# A helical minibinder at the surface of an SMI1/KNR4 family protein

The starting design was a 64-residue minibinder that laid two helices against its target, an SMI1/KNR4 family protein from Flavobacteriaceae. All structures and effects described here were predicted by models, and none was tested experimentally.

Target sequence: MTPIEFQKLWMNNSSENWVEFPIDQIEKSNLNEKTKEFLKIGFPEDAAPFLGFGLISYDGEFNTIQNYYDDYELDDKTNNYWIFGSDNNGNPICIDSSDNDKLIILDHEQEFEFMETMNKNIAELASSILLYRNFVEKTNKEFGEDGLFESQFTEKHLTELENEFKKLNPNYYIESSFWDNEIENLRAEIE

Starting binder sequence: PSPEELREALDEVREEMRQIFMEMLRRLREAGDLSEGVYYRLYAIWMKFNKVYREMRRIIDALE

This is the structural model for those sequences.
Amino acid sequence: MTPIEFQKLWMNNSSENWVEFPIDQIEKSNLNEKTKEFLKIGFPEDAAPFLGFGLISYDGEFNTIQNYYDDYELDDKTNNYWIFGSDNNGNPICIDSSDNDKLIILDHEQEFEFMETMNKNIAELASSILLYRNFVEKTNKEFGEDGLFESQFTEKHLTELENEFKKLNPNYYIESSFWDNEIENLRAEIE
Amino acid sequence: PSPEELREALDEVREEMRQIFMEMLRRLREAGDLSEGVYYRLYAIWMKFNKVYREMRRIIDALE
Repeated sequence: MTPIEFQKLWMNNSSENWVEFPIDQIEKSNLNEKTKEFLKIGFPEDAAPFLGFGLISYDGEFNTIQNYYDDYELDDKTNNYWIFGSDNNGNPICIDSSDNDKLIILDHEQEFEFMETMNKNIAELASSILLYRNFVEKTNKEFGEDGLFESQFTEKHLTELENEFKKLNPNYYIESSFWDNEIENLRAEIE
Repeated sequence: PSPEELREALDEVREEMRQIFMEMLRRLREAGDLSEGVYYRLYAIWMKFNKVYREMRRIIDALE
């Protein structure tokens, strides 16, 4: 998935805000060229299942965890964790420049300790949020505008979603445990 | 109260909470304030409530 292909596919529904990152700070970062290409084009502000992307600092800076939280005594490895977004609990979503720009979630309540792997790279994350949005749209189209809230999706819908994640990454159970956990949370709703 | 009575009370609370969430969605939709971001945020909160409900249900079931 290229950044321009992703933007086109995402913006096709046109209801989403799009956020951009400061180009000069991206260029100064130690991120991979493919990651930089995505950041220069931008990313959605909000995505299902409750992800927010963009700069979390009010100073408009693209920071690592260590640089942004400089009044904490954090492990030096956190200087490789580029803040990219957050989940709905305030846990940062970061790009780990020391591990091939893998997307990770950190526990803000436990001194930004590693919590979970989201995706192996930003292109896979882009594809993953498209897959999840398509699941939501299919559910609400099939069962009405409240279909998702009323858990009207079925095991068939979840198996199809699971299969789409497996096509994207055959090892997603390990390399994208966030998405595996999200599908299991959905499955608990219909048990 | 018996475990059965506790289970029934908890199920009533869940149903009332579901009605509140559905009414919030309806009102936000009518007002034109139900963006996709707000929708997904409300869904996340609803899922957290259901997780709490399931944990409480398991505790009640263990009282047998």

Binder helix 1 paired R18 and R29 with acidic target residues E145, D146 and E150. Helix 2 supplied most of the interface, gathering hydrophobic side chains around target L148 and F149 and reaching target E189 through N50 and R54. Each mutant was made from, and compared with, the best design so far, called the reference.

## Around target F149 and its acidic flanks

The mutation Y39N replaced a helix 2 tyrosine that lay against target L148 and F149 and hydrogen-bonded to N140 and the E145 backbone. Predicted affinity decreased sharply. The mutant could not be placed reliably on the target, probably because asparagine was too short to combine that packing with those bonds.

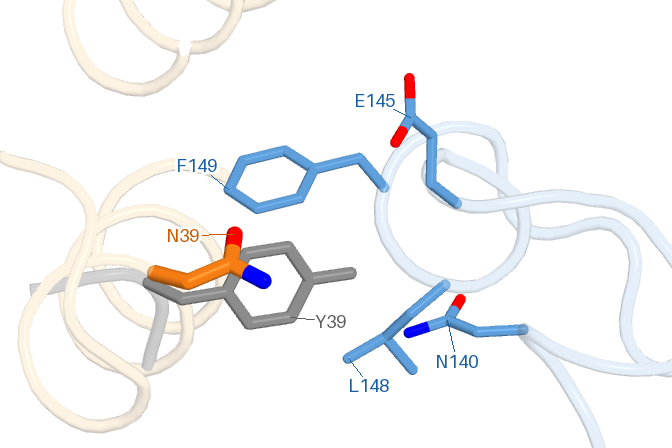
Y39N overlaid on the earlier pose, with the old side chain gray, the new one orange, and target N140, E145, L148 and F149 blue. Only one of the repeated predictions is pictured each time, with dashes for its possible hydrogen bonds; the text counts only contacts that most of the models share.

W46N removed a helix 2 tryptophan that touched target F149 and bonded to its backbone. The mutant ranked better and became the reference. N46 only grazed F149, while binder F21 gained contact with it, which may have compensated for the lost ring.

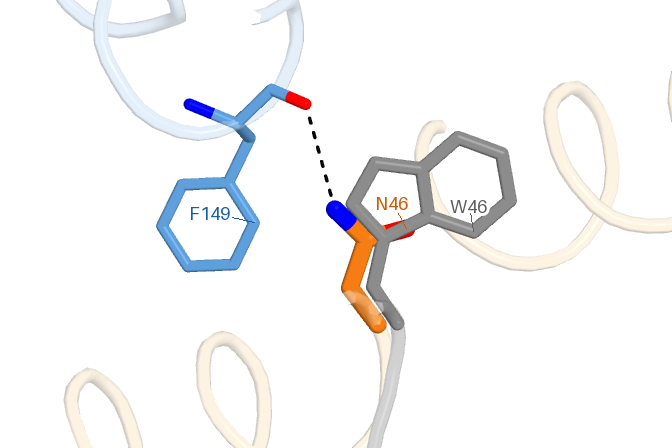
W46N beside target F149.

R29K altered the binder's salt-bridge partner for target E145 and D146, and the accompanying Y43I replaced a ring resting on target L148 and F149. The pair was predicted to impair binding severely. No dependable binding mode emerged, and either the lost guanidinium group or the lost ring could have been responsible.

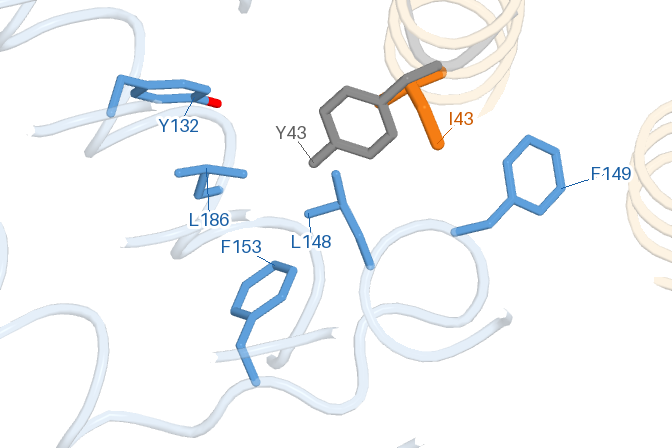
Y43I among target Y132, L148, F149, F153 and L186.

R18Q and R54K together changed two arginines, the former paired with target E150, the latter with E189 while also touching A188. The predicted effect was strongly negative, and the binder's placement became uncertain. Glutamine lacks a charge and lysine offers fewer hydrogen bonds than arginine, so either ion pair may have suffered.

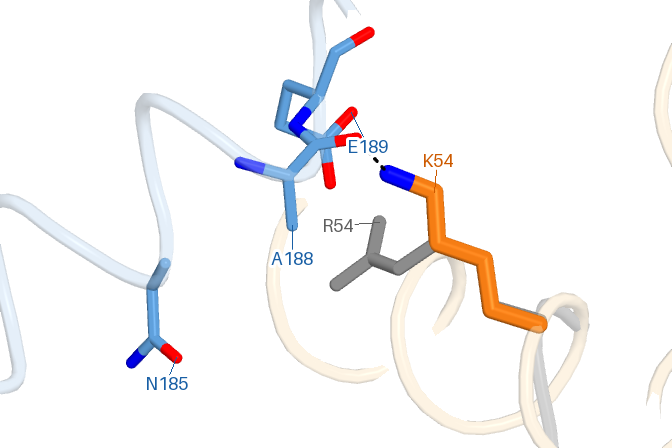
R54K near target N185, A188 and E189.

L25H and Y43V changed one residue on each helix, both in contact with target F149, and Y43 also with L148. This mutant ranked far worse and had no well-defined position on the target. A polar histidine and a small valine plausibly covered the hydrophobic patch poorly, though their effects could not be separated.

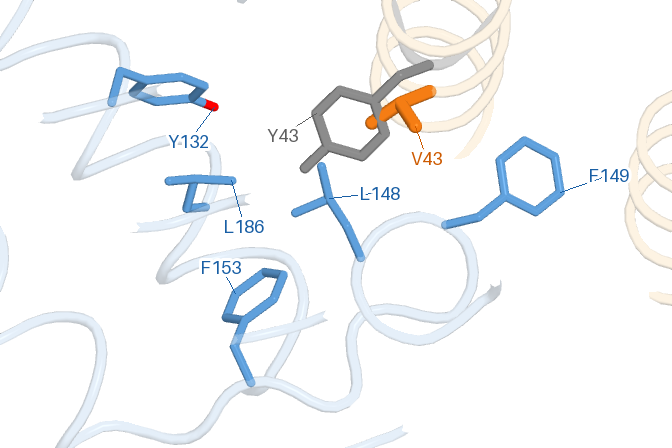
Y43V among target Y132, L148, F149, F153 and L186.

## The polar rim

R18Y replaced the arginine paired with target E150, while R41Y replaced a helix 2 arginine that merely brushed target F50. The combination was computed to be unfavorable. Y18 hydrogen-bonded to E150 and Y41 leaned on F50, but binder M22 and A44 lost their respective contacts with those residues. The new interactions apparently did not repay these losses and the missing salt bridge.

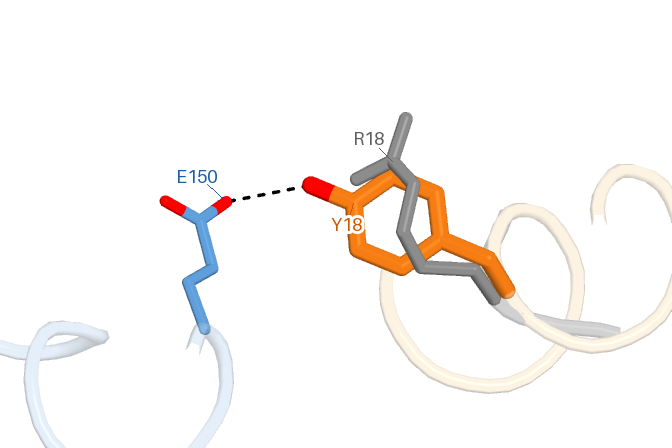
R18Y beside target E150.

E36A trimmed a helix 2 glutamate that hydrogen-bonded to target N17. Predicted affinity was essentially unchanged, and the reference was retained. Alanine made only glancing contact with target E16, suggesting that the bond to N17 contributed little.

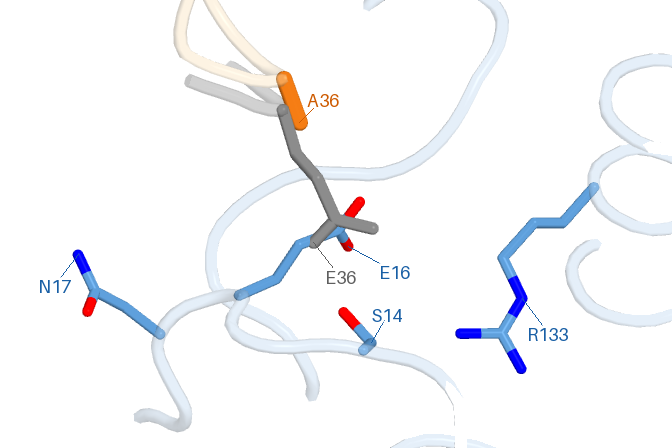
E36A near target S14, E16, N17 and R133.

## The central face of helix 2

M47Y exchanged a methionine lying against target N185, L186 and E189 for tyrosine. Predicted affinity fell steeply, and the complex could not be modelled with confidence. A rigid ring may have fitted this helical surface less readily than flexible methionine.

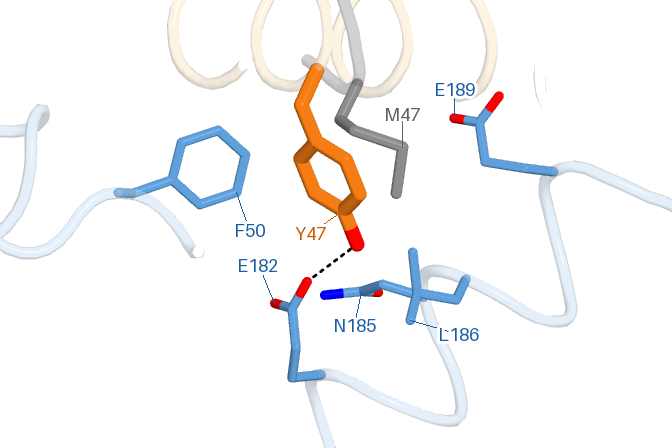
M47Y among target F50, E182, N185, L186 and E189.

D33E, Y43W and A44G were introduced together. Binder D33, in the loop, had no persistent target contact, whereas Y43 touched target L148 and F149, and A44 touched F50 and N88. The set was predicted to improve binding, and all three mutations entered the reference. W43 kept the tyrosine's contacts, added target P49 and L186, and hydrogen-bonded to Y132, while the G44 backbone bonded to N88. Fuller occupation of the pocket by a large aromatic group would agree with the poor ranking of the isoleucine and valine mutants, although position 43 was never changed alone.

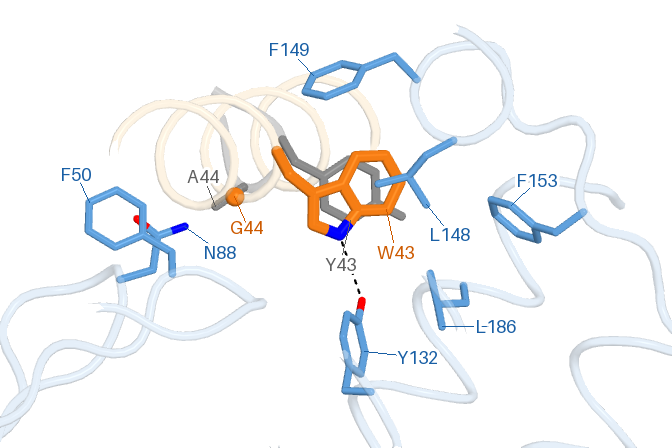
Y43W and A44G with target F50, N88, Y132, L148, F149, F153 and L186.

Y40F, L42W and M47H were then combined. Binder Y40 had rested on target W10, D46, A47 and A48, L42 on F149, and M47 on N185, L186 and E189. The result was computed to be highly unfavorable, with no reliable bound arrangement. A ring at position 47 may again have fitted poorly, but the missing hydroxyl at 40 or the added bulk at 42 could equally have mattered.

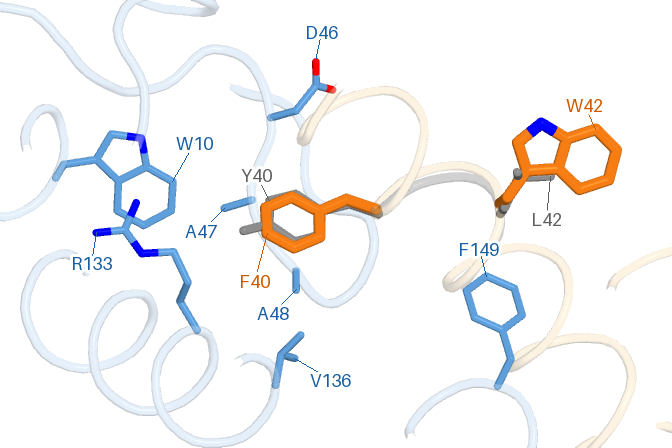
Y40F and L42W with target W10, D46, A47, A48, R133, V136 and F149.

R41Y was next made alone, in a reference where R41 touched target F50 and had acquired a salt bridge to D46. The mutant ranked worse. Tyrosine preserved the F50 contact, and binder R29 gained a bond to the target E145 backbone, but the ion pair disappeared, which was the likely cost in this background.

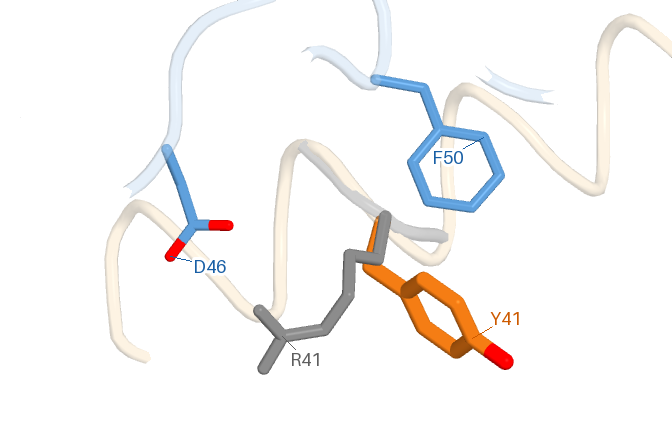
R41Y beside target D46 and F50.

## Helix 1 against target D146 and E150

M22L changed a binder methionine nestled against target D146 and E150. Predicted affinity increased, and the mutation was carried forward. Leucine touched the same residues, so the contacts did not explain the gain; its lower flexibility may have helped.

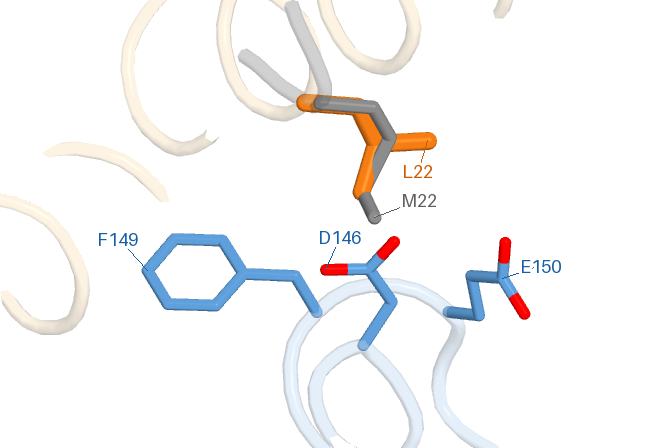
M22L near target D146, F149 and E150.

## Helix 2 near target E189 and the N88 loop

N50D placed a carboxylate where the binder's asparagine had touched and hydrogen-bonded to target E189. The predicted effect was strongly negative. D50 sat close to the like-charged E189, and binder R54 lost its salt bridge to that residue. Repulsion probably outweighed the new hydrogen bonds from binder N46 to E189 and from R54 to target N185.

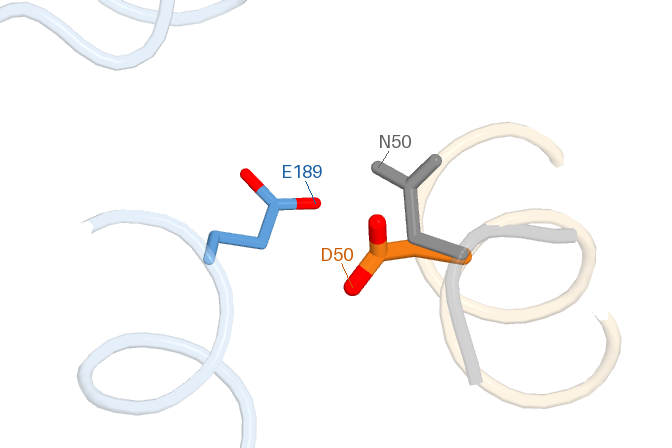
N50D beside target E189.

N50Y replaced the same partner of target E189 with an aromatic residue. This mutant also ranked far worse. Y50 spread over target N185, A188 and E189, bonding to the backbone of the latter two, and binder R18 gained links to target S151 and E189. Farther away, binder Y40 lost target D46 and A47, and E36 lost N17 and approached the like-charged E137. The bulky ring may have shifted the binder, whereas a small neutral amide caused neither crowding nor repulsion.

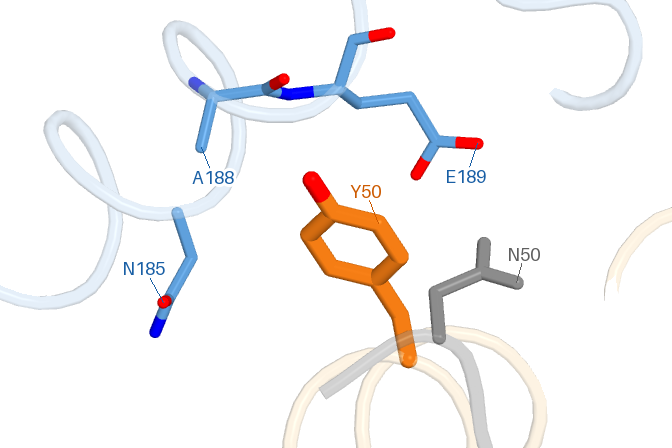
N50Y with target N185, A188 and E189.

N46W restored the original tryptophan where asparagine now lay against target F149, and K48Q replaced a lysine that hydrogen-bonded to target N89 and the N88 backbone. The pair was computed to be favorable and became the reference. W46 rested on F149, while Q48 scarcely reached N88 and N89. Binder R18 gained contacts with target E150 and S151, and R54 with N185, but R14 and R54 lost salt bridges to E189, and L42 left F149. These mixed changes offered no clear explanation. Since removing W46 had earlier been favorable, the gain may have reflected K48Q or the altered surroundings.

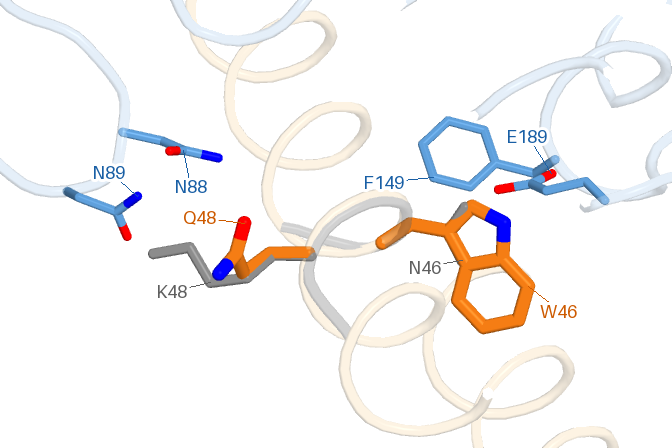
K48Q and N46W with target N88, N89, F149 and E189.

## The interface as a whole

This last reference was the best design overall. It carried M22L, D33E, Y43W, A44G and K48Q, ranked far better than the start, and had a confidently predicted interface.

Final binder sequence: PSPEELREALDEVREEMRQIFLEMLRRLREAGELSEGVYYRLWGIWMQFNKVYREMRRIIDALE

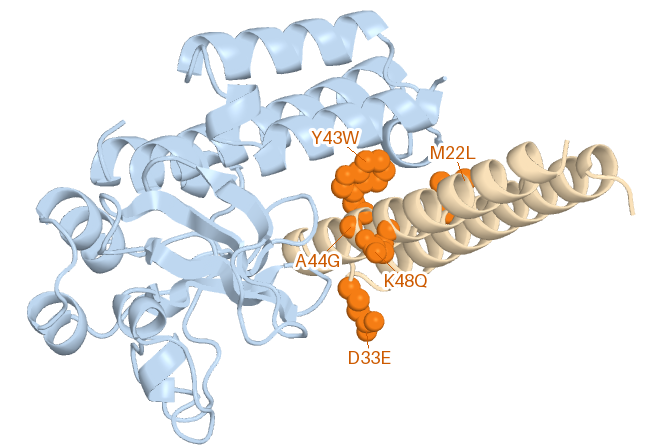
The final complex, with the target pale blue, the binder pale orange, and side chains that differ from the start as orange spheres.

The predictions favored a binder that enclosed target F149 with hydrophobic side chains, here F21, L25, Y39, W43 and W46. Positions 39 and 43 appeared to need large aromatic residues that could also hydrogen-bond, whereas 46 accepted asparagine or tryptophan. Around this core, the preferred designs had leucine at 22, tyrosine at 40, glycine at 44, flexible methionine at 47 and neutral asparagine at 50. Arginines at 18, 29, 41 and 54 complemented the acidic target surface, although only R41 was tested alone, and positions 40 and 44 were likewise varied only in combination. The changes to avoid, according to the predictions, were shortening Y39 and probably the aromatic residue at 43, trading the charge at 41 for a ring, placing a ring at 47, and setting an acidic or bulky residue at 50 against target E189.